Redesigning a minibinder against TnsA endonuclease

The binder covers a largely helical patch on TnsA, an endonuclease from Gammaproteobacteria. The helices and neighbouring loops of this surface present a mixture of aromatic, aliphatic, polar and charged side chains.

Target sequence: MPPCLLLELKPRKALKENIDQLRDGFYAAREYASSMQGWRFEVRTELSLIPALVSNANFLARYHAISLEDQFPDYPKRLFEELSARGRATPEILITACCSTFEEKAMALPYVWAMLAQRIVAFDIYSPIDNRSPIWIPS

The binder is a 63-residue protein with three helices.

Starting sequence: MTREELLREAEELLRRMENKMSPEEREAFLRFIERFRRAGNLSDAEFDFFAAAYEFMKDELLR

This is the structural model for those sequences.
Amino acid sequence: MPPCLLLELKPRKALKENIDQLRDGFYAAREYASSMQGWRFEVRTELSLIPALVSNANFLARYHAISLEDQFPDYPKRLFEELSARGRATPEILITACCSTFEEKAMALPYVWAMLAQRIVAFDIYSPIDNRSPIWIPS
Amino acid sequence: MTREELLREAEELLRRMENKMSPEEREAFLRFIERFRRAGNLSDAEFDFFAAAYEFMKDELLR
């Protein structure tokens, strides 16, 4: 049986012009697809995919549901406060500043991705997101 | 990736890399595997959290 696909089709222009407005809809559609057995969500354009926009959206969508409240250890709060103090940093800088051990860094990093996915923290959507990508608190 | 696939991959990575890990890294990775193995019914969000932590550990160990 072919896998069920929840597909969003957008012209490249509309995607480029409206990405901030569209992002929450993409996250919601992924959550809906994951609640349906065997469904997947994908975004495609009529000409070709804008690789960074699509890869970033697919990467971050999985972190949309991670809770940022009442965590112990309080990594979301510590990471946010560290970024706020710096103005701009990378995920690697934040977890290194907030964590001492290999294990602590591993446990903290998902919260950086969650803050990006939930739009608490911003990044350049046209560049592939990774541990060395600049991020900041949006105005 | 499923829970079973992640556990199998993590155990294989441990076996492959244990002689190259620092004692601290080995202990942390063992605690991670045991925590994940003992975790019962994980929500999708909890599983995604563990998978992200594993990917970080894997990337650092293979760097």

All structures and outcomes described here come from computation, and none has been checked by experiment. Each candidate is made from the best design so far and compared with it. Substitutions always refer to the binder.

1. Phe49Lys, in helix 3, improves predicted binding. The starting design cannot be placed reliably on the target, so there are no old contacts to compare. Lys49 lies against target Ile66, Pro110 and Tyr111 and hydrogen-bonds to the tyrosine. Lysine plausibly suits this site because it pairs a nonpolar stem with a polar tip, which phenylalanine lacks. The substitution is kept.

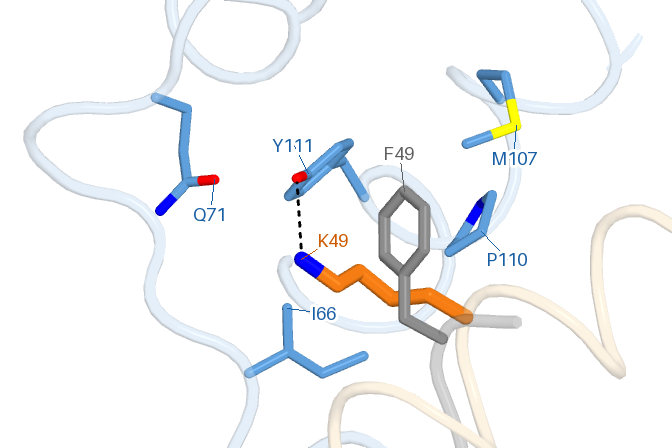
Phe49Lys beside target Ile66, Pro110 and Tyr111, with the old side chain in gray, the new one in orange and target residues in blue. These views use one predicted model apiece and draw its polar contacts as dashes; some don't hold up in repeat predictions, and the text doesn't count them.

2. With Ala53Gln, one turn along helix 3, the modelled interaction gets much stronger. Alanine reaches only target Ala106, whereas glutamine also reaches Met107, and binder Ala45 gains contact with target Ile66. The longer side chain appears to fill space that alanine leaves empty. Gln53 is carried forward.

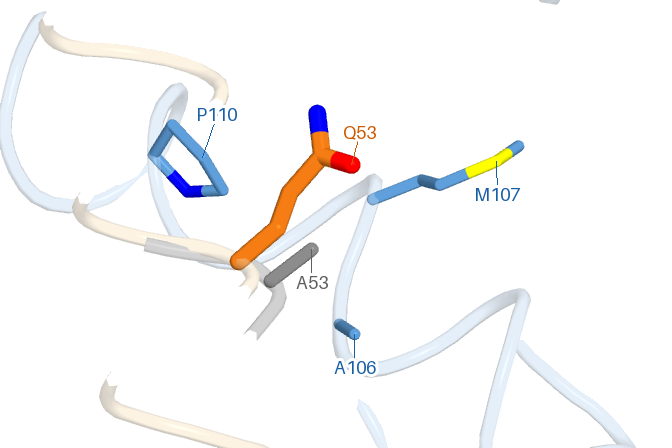
Ala53Gln with target Ala106, Met107 and Pro110.

3. Glu24Asp/Ala45Ser/Phe56Lys/Glu60Asp is expected to reduce affinity greatly, and no dependable binding arrangement emerges. Beforehand, binder Phe56 sits among target Ile95, Phe102, Lys105, Ala106 and Leu109, while the other three positions make more limited contacts. Putting a charge into that mostly nonpolar pocket is a likely cause, although the four effects cannot be separated. The candidate is dropped.

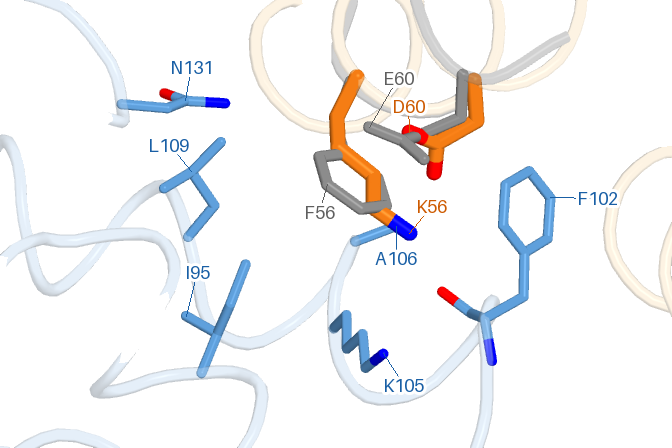
Phe56Lys and Glu60Asp, superimposed on the earlier design's pose, with target Ile95, Phe102 and Leu109.

4. For Arg31Glu, in helix 2, predicted affinity is much lower. Arginine forms a salt bridge with target Glu103; glutamate hardly reaches that residue, and binder Ala45 also loses contact with target Ile66. Exchanging an attraction for a pair of like charges probably explains the loss. Arg31 stays.

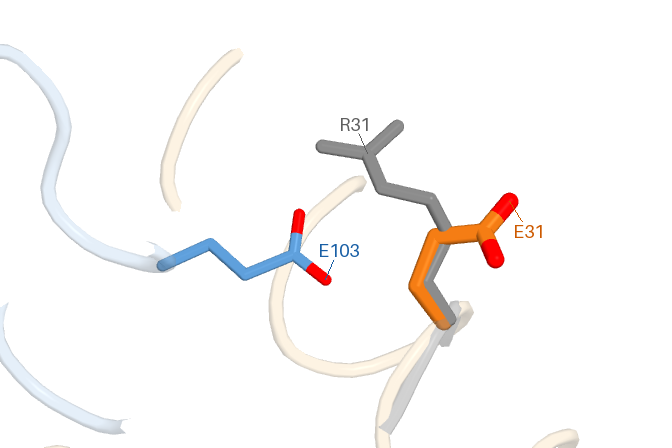
Arg31Glu opposite target Glu103.

5. Ala45Gly, in helix 3, weakens the modelled interaction. The alanine methyl group rests on target Ala65 and Ile66, which glycine only grazes. The loss of this small nonpolar contact, perhaps together with glycine's lower preference for helices, may account for the result. Alanine is retained.

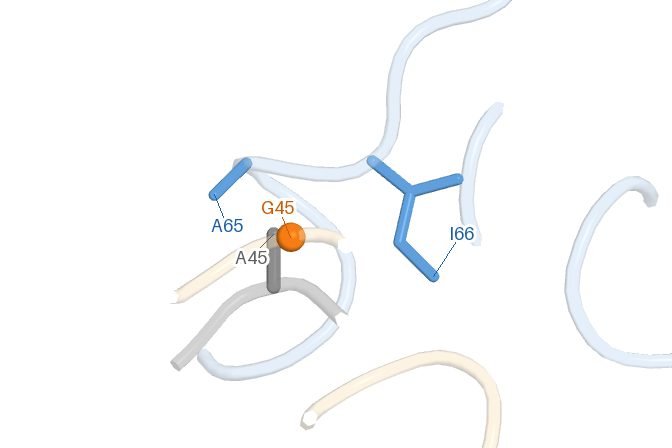
Ala45Gly next to target Ala65 and Ile66.

6. Leu61Tyr, near the end of helix 3, sharply reduces predicted binding. Leucine makes only glancing contact with target Phe102, and with tyrosine the binder's placement becomes uncertain. So slight an original contact does not explain so large an effect. The substitution is discarded.

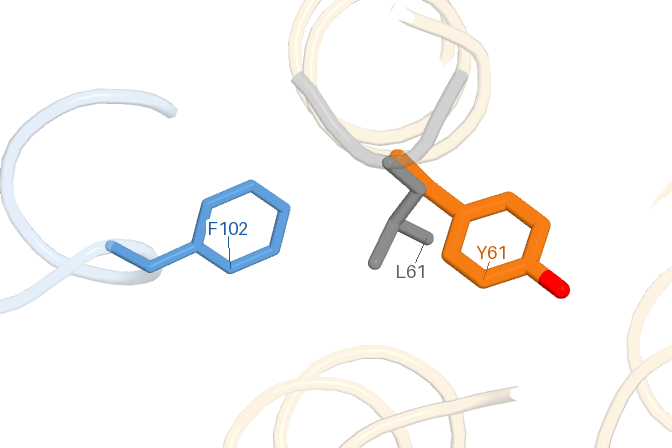
Leu61Tyr near target Phe102.

7. Asp48Ala/Phe56Tyr, both in helix 3, is expected to enhance affinity. Ala48 keeps aspartate's contact with target Arg62 and adds target Tyr63, while Tyr56 occupies the same pocket as phenylalanine. The gain comes despite a lost salt bridge between binder Arg35 and target Glu103. The contacts suggest a better fit at position 48, but this pair alone cannot settle the credit. Both substitutions are kept.

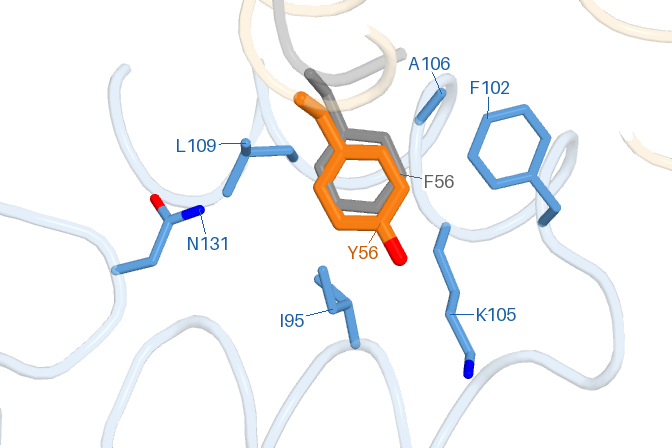
Phe56Tyr among target Ile95, Phe102, Lys105, Ala106 and Leu109.

8. With Arg31Met/Asp44Gln, predicted affinity is lower. Methionine is long, like arginine, but has no charge and cannot maintain the salt bridge to target Glu103. Binder position 44 only brushes target Arg62 with either side chain. The missing ion pair is the likelier cause, in agreement with candidate 4. Neither change is adopted.

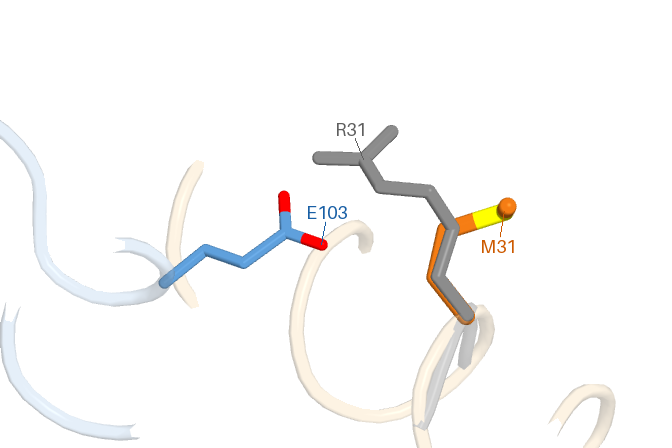
Arg31Met with target Glu103.

9. Glu25Gln/Arg35Tyr/Phe47Leu/Glu60Asp makes the modelled interaction much weaker. Binder positions 25 and 61 loosen their hold on target Phe102, although Asp60 still meets it and Glu24 gains contact. Position 35 loses its faint contacts, binder Met57 leaves target Ala106, and position 47 has no lasting partner on the target in either form. Several disturbances may add up here. The best design so far is unchanged.

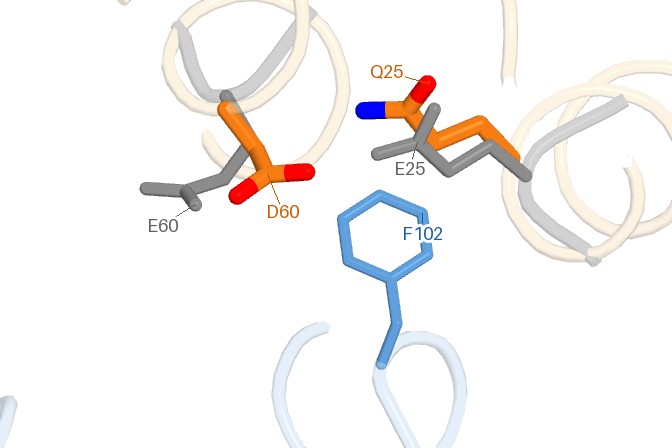
Glu60Asp and Glu25Gln around target Phe102, with the old binder superimposed on the new pose.

10. Glu25Gln alone, in helix 2, leaves predicted binding essentially unchanged. Glutamate and glutamine are similar in shape and both lean on target Phe102, so the charge seems unimportant. The loss in candidate 9 therefore probably requires its other substitutions. Glu25 remains in place.

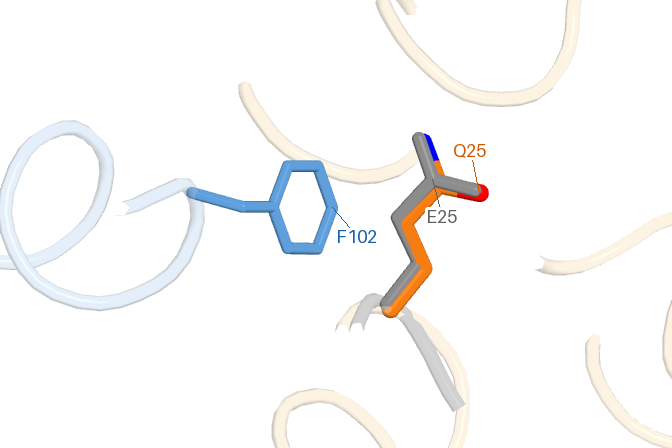
Glu25Gln beside target Phe102.

11. Phe47Leu/Ala52Pro, in helix 3, gives a much lower predicted affinity. Yet Pro52 keeps alanine's contacts with target Tyr63 and Pro110 and adds Trp113, and binder Arg35 regains its salt bridge. The contacts thus do not explain the result. Proline may distort the helix, or replacing Phe47, which makes no sustained target contact, may disturb the binder's own packing. Both are set aside.

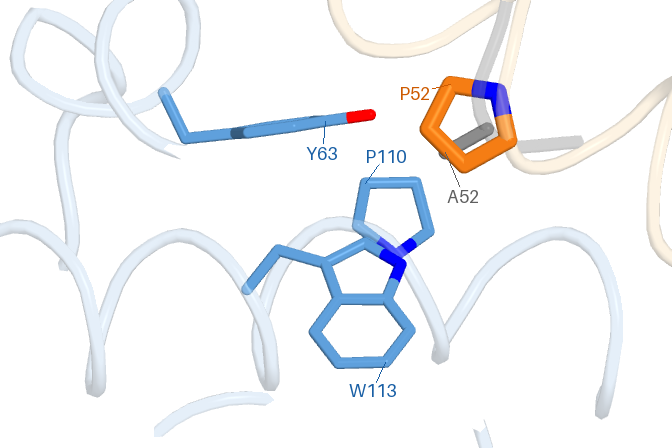
Ala52Pro with target Tyr63, Pro110 and Trp113.

12. With Ala48Val/Gln53Tyr, predicted binding falls steeply. Locally, both residues gain: Val48 adds target Ile66, and Tyr53 adds a hydrogen bond to target Glu103. Elsewhere, however, binder Ala45, Lys49 and Met57 lose their contacts with target Ala65, Pro110 and Ala106, respectively. The bulkier side chains may keep helix 3 from settling along its length. The pair is not retained.

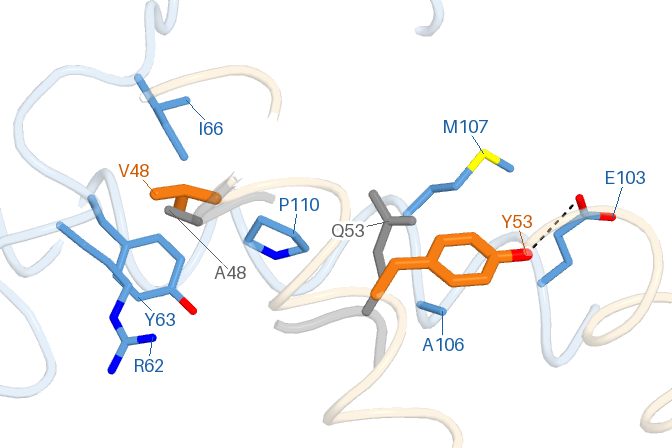
Gln53Tyr and Ala48Val with target Arg62, Tyr63, Ile66, Glu103, Ala106 and Met107.

13. Ala52Gly strengthens the modelled interaction. Alanine's packing against target Tyr63 and Pro110 gives way to a hydrogen bond between the binder backbone and Tyr63. Binder Ala48 now reaches target Ile66, Ala51 meets target Arg62, and Lys49 hydrogen-bonds to target Gln71, while Ala45 and Lys49 give up target Ile66 and Pro110, respectively. Glycine usually destabilizes a helix, but here removing a methyl group appears to allow a closer seating. Gly52 is carried forward.

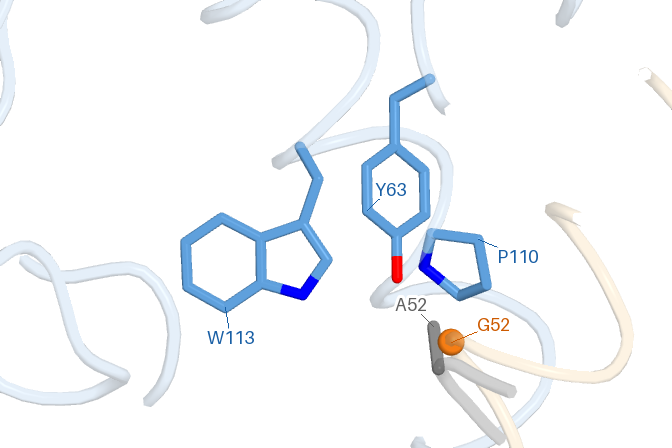
Ala52Gly with target Tyr63, Pro110 and Trp113.

14. Glu24Thr/Tyr56Arg is expected to reduce affinity severely, and the binder no longer has a well-defined position. Before the change, binder Glu24 hydrogen-bonds to the backbone of target Phe102, and Tyr56 fills the adjacent pocket. As in candidate 3, a charge replacing the ring at position 56 is the main suspect, but position 24 changes in both cases too. The candidate is rejected.

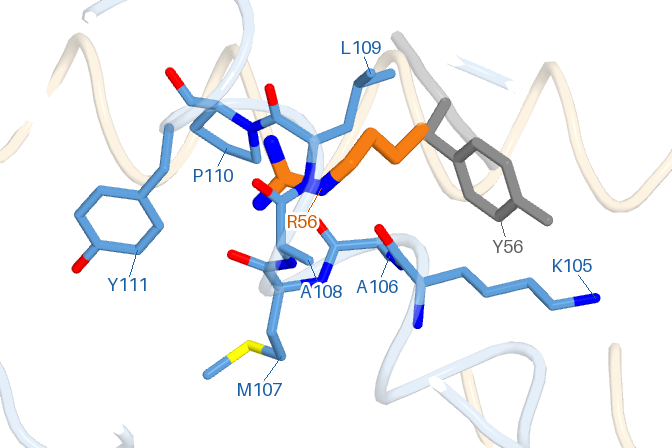
Tyr56Arg, superimposed on the earlier design's pose, with target Lys105, Ala106 and Leu109.

15. Ala48Asp restores the starting residue, and predicted affinity is far lower. Alanine touches target Arg62, Tyr63 and Ile66, but aspartate keeps only Arg62. Binder Lys49 also loses its bond to target Gln71, and Ala51 its contact with target Arg62. Despite the nearby arginine, a carboxylate seems costly in this snug site, which suggests that alanine contributes to the gain in candidate 7. Ala48 stays.

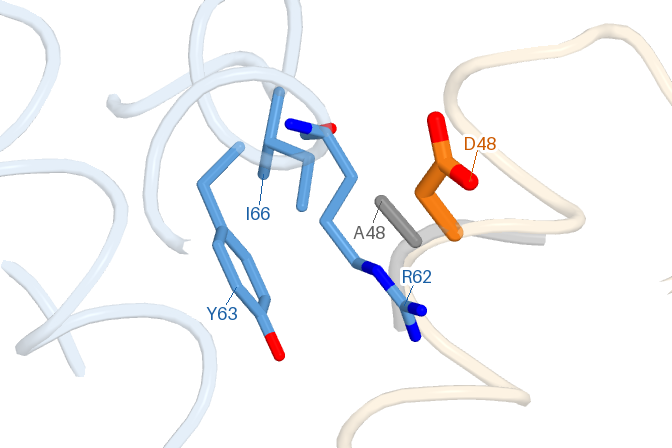
Ala48Asp facing target Arg62, Tyr63 and Ile66.

16. Glu24Ile, in helix 2, makes no appreciable difference to predicted binding. The hydrogen bond to the backbone of target Phe102 disappears, and isoleucine finds no stable contact in its place. That bond appears dispensable, which points further toward position 56 as the source of the loss in candidate 14. The design keeps Glu24.

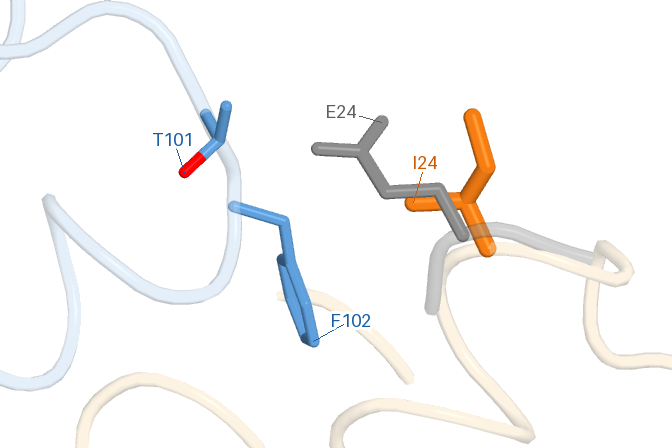
Glu24Ile near target Thr101 and Phe102.

17. With Ala45Phe, the modelled interaction gets weaker. Alanine touches target Ala65, whereas the ring reaches target Ile66 and Ser67. Meanwhile, binder Lys49 loses its hydrogen bonds to target Gln71 and Tyr111, along with its packing on the latter. The large side chain seems to gain its contacts at the expense of more valuable ones. It is not kept.

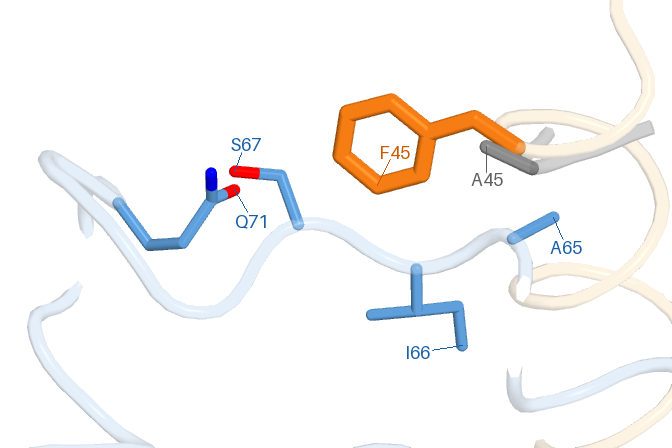
Ala45Phe with target Ala65, Ile66, Ser67 and Gln71.

18. For Glu18Ile/Glu25Gln/Ala45Gly/Ala51Ile, predicted affinity is higher. Binder position 18, in helix 1, has no persistent target contact before or after, and position 25 stays on target Phe102. Gly45 only skims target Ala65 and Ile66, while Ile51, like alanine, lies against target Arg62. Isoleucine may cover more of the arginine's nonpolar stem, but the contacts do not identify a cause. Tested singly in earlier designs, Glu25Gln is neutral and Ala45Gly unfavorable, so not every change need be helping. All four are adopted.

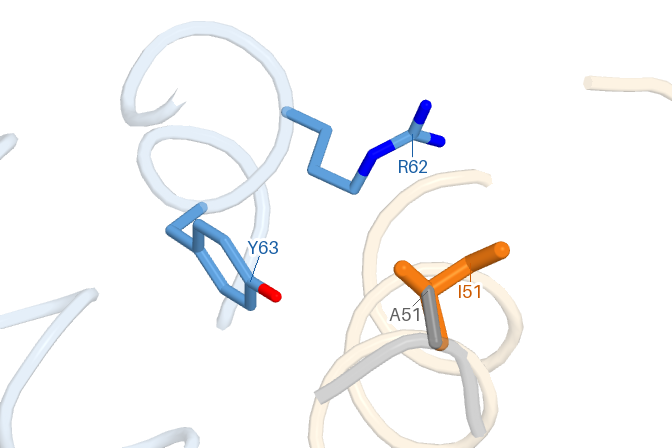
Ala51Ile beside target Arg62 and Tyr63.

19. Arg35Glu/Ala48Arg greatly reduces predicted binding and yields no reliable complex. Beforehand, binder Arg35 lightly touches target Glu103 and Met107, and Ala48 fits against target Arg62 and Ile66. Each substitution could bring like charges together, and arginine may also be too large for position 48. Their effects cannot be told apart, and neither is kept.

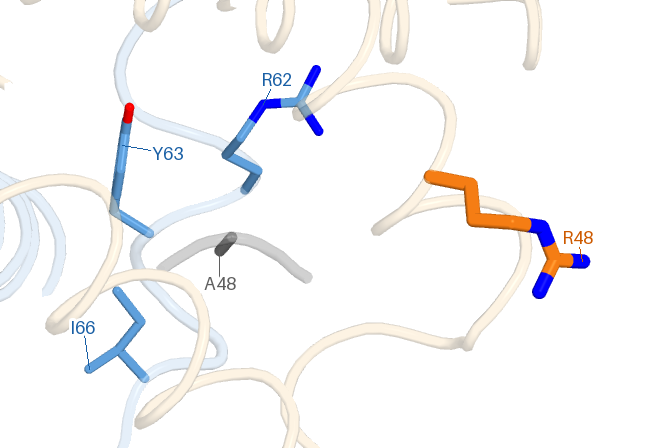
Ala48Arg, superimposed on the earlier design's pose, with target Arg62, Tyr63 and Ile66.

The best design overall is candidate 18, which differs from the start by Glu18Ile/Glu25Gln/Ala45Gly/Asp48Ala/Phe49Lys/Ala51Ile/Ala52Gly/Ala53Gln/Phe56Tyr. Its predicted binding is much improved over that of the starting design, and its interface is modelled with confidence.

Final sequence: MTREELLREAEELLRRMINKMSPEQREAFLRFIERFRRAGNLSDGEFAKFIGQYEYMKDELLR

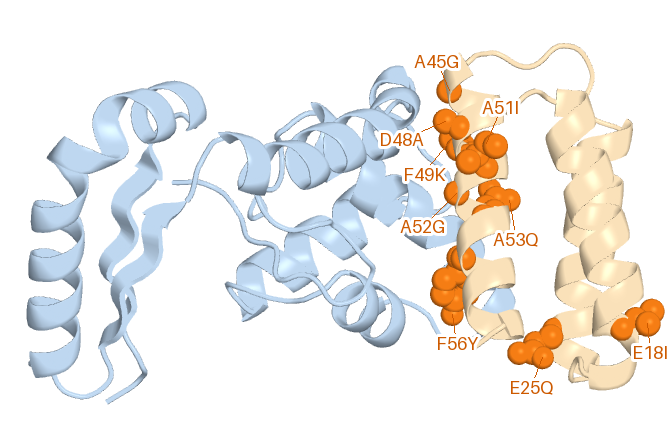
The final complex, with the target in pale blue, the binder in pale orange and side chains that differ from the start as orange spheres.

The predictions favor a binder whose helix 3 lies closely along the target. At binder position 56 they favor an aromatic ring, phenylalanine or tyrosine, for the pocket formed by target Ile95, Phe102, Lys105, Ala106 and Leu109. Glutamine at 53 spans target Ala106 and Met107, and lysine at 49 combines packing on target Ile66 with hydrogen bonds to target Gln71 and Tyr111. Small residues, alanine at 48 and glycine at 52, appear to let the helix approach target Arg62, Tyr63 and Ile66, while position 51 accepts isoleucine. On helix 2, a positive charge at 31 is favored opposite target Glu103. Binder residues 24, 25, 28, 57 and 60 gather around target Phe102, though 24 and 25 tolerate some change.

The models argue against aspartate at binder position 48, glutamate at 31, and aromatic bulk at 45 or 61. Less certainly, because the evidence comes from combined substitutions, they disfavor a positive charge at 56, proline at 52, and larger side chains at 48 and 53. Throughout, an added contact is predicted to be worth little if it unseats the rest of the helix.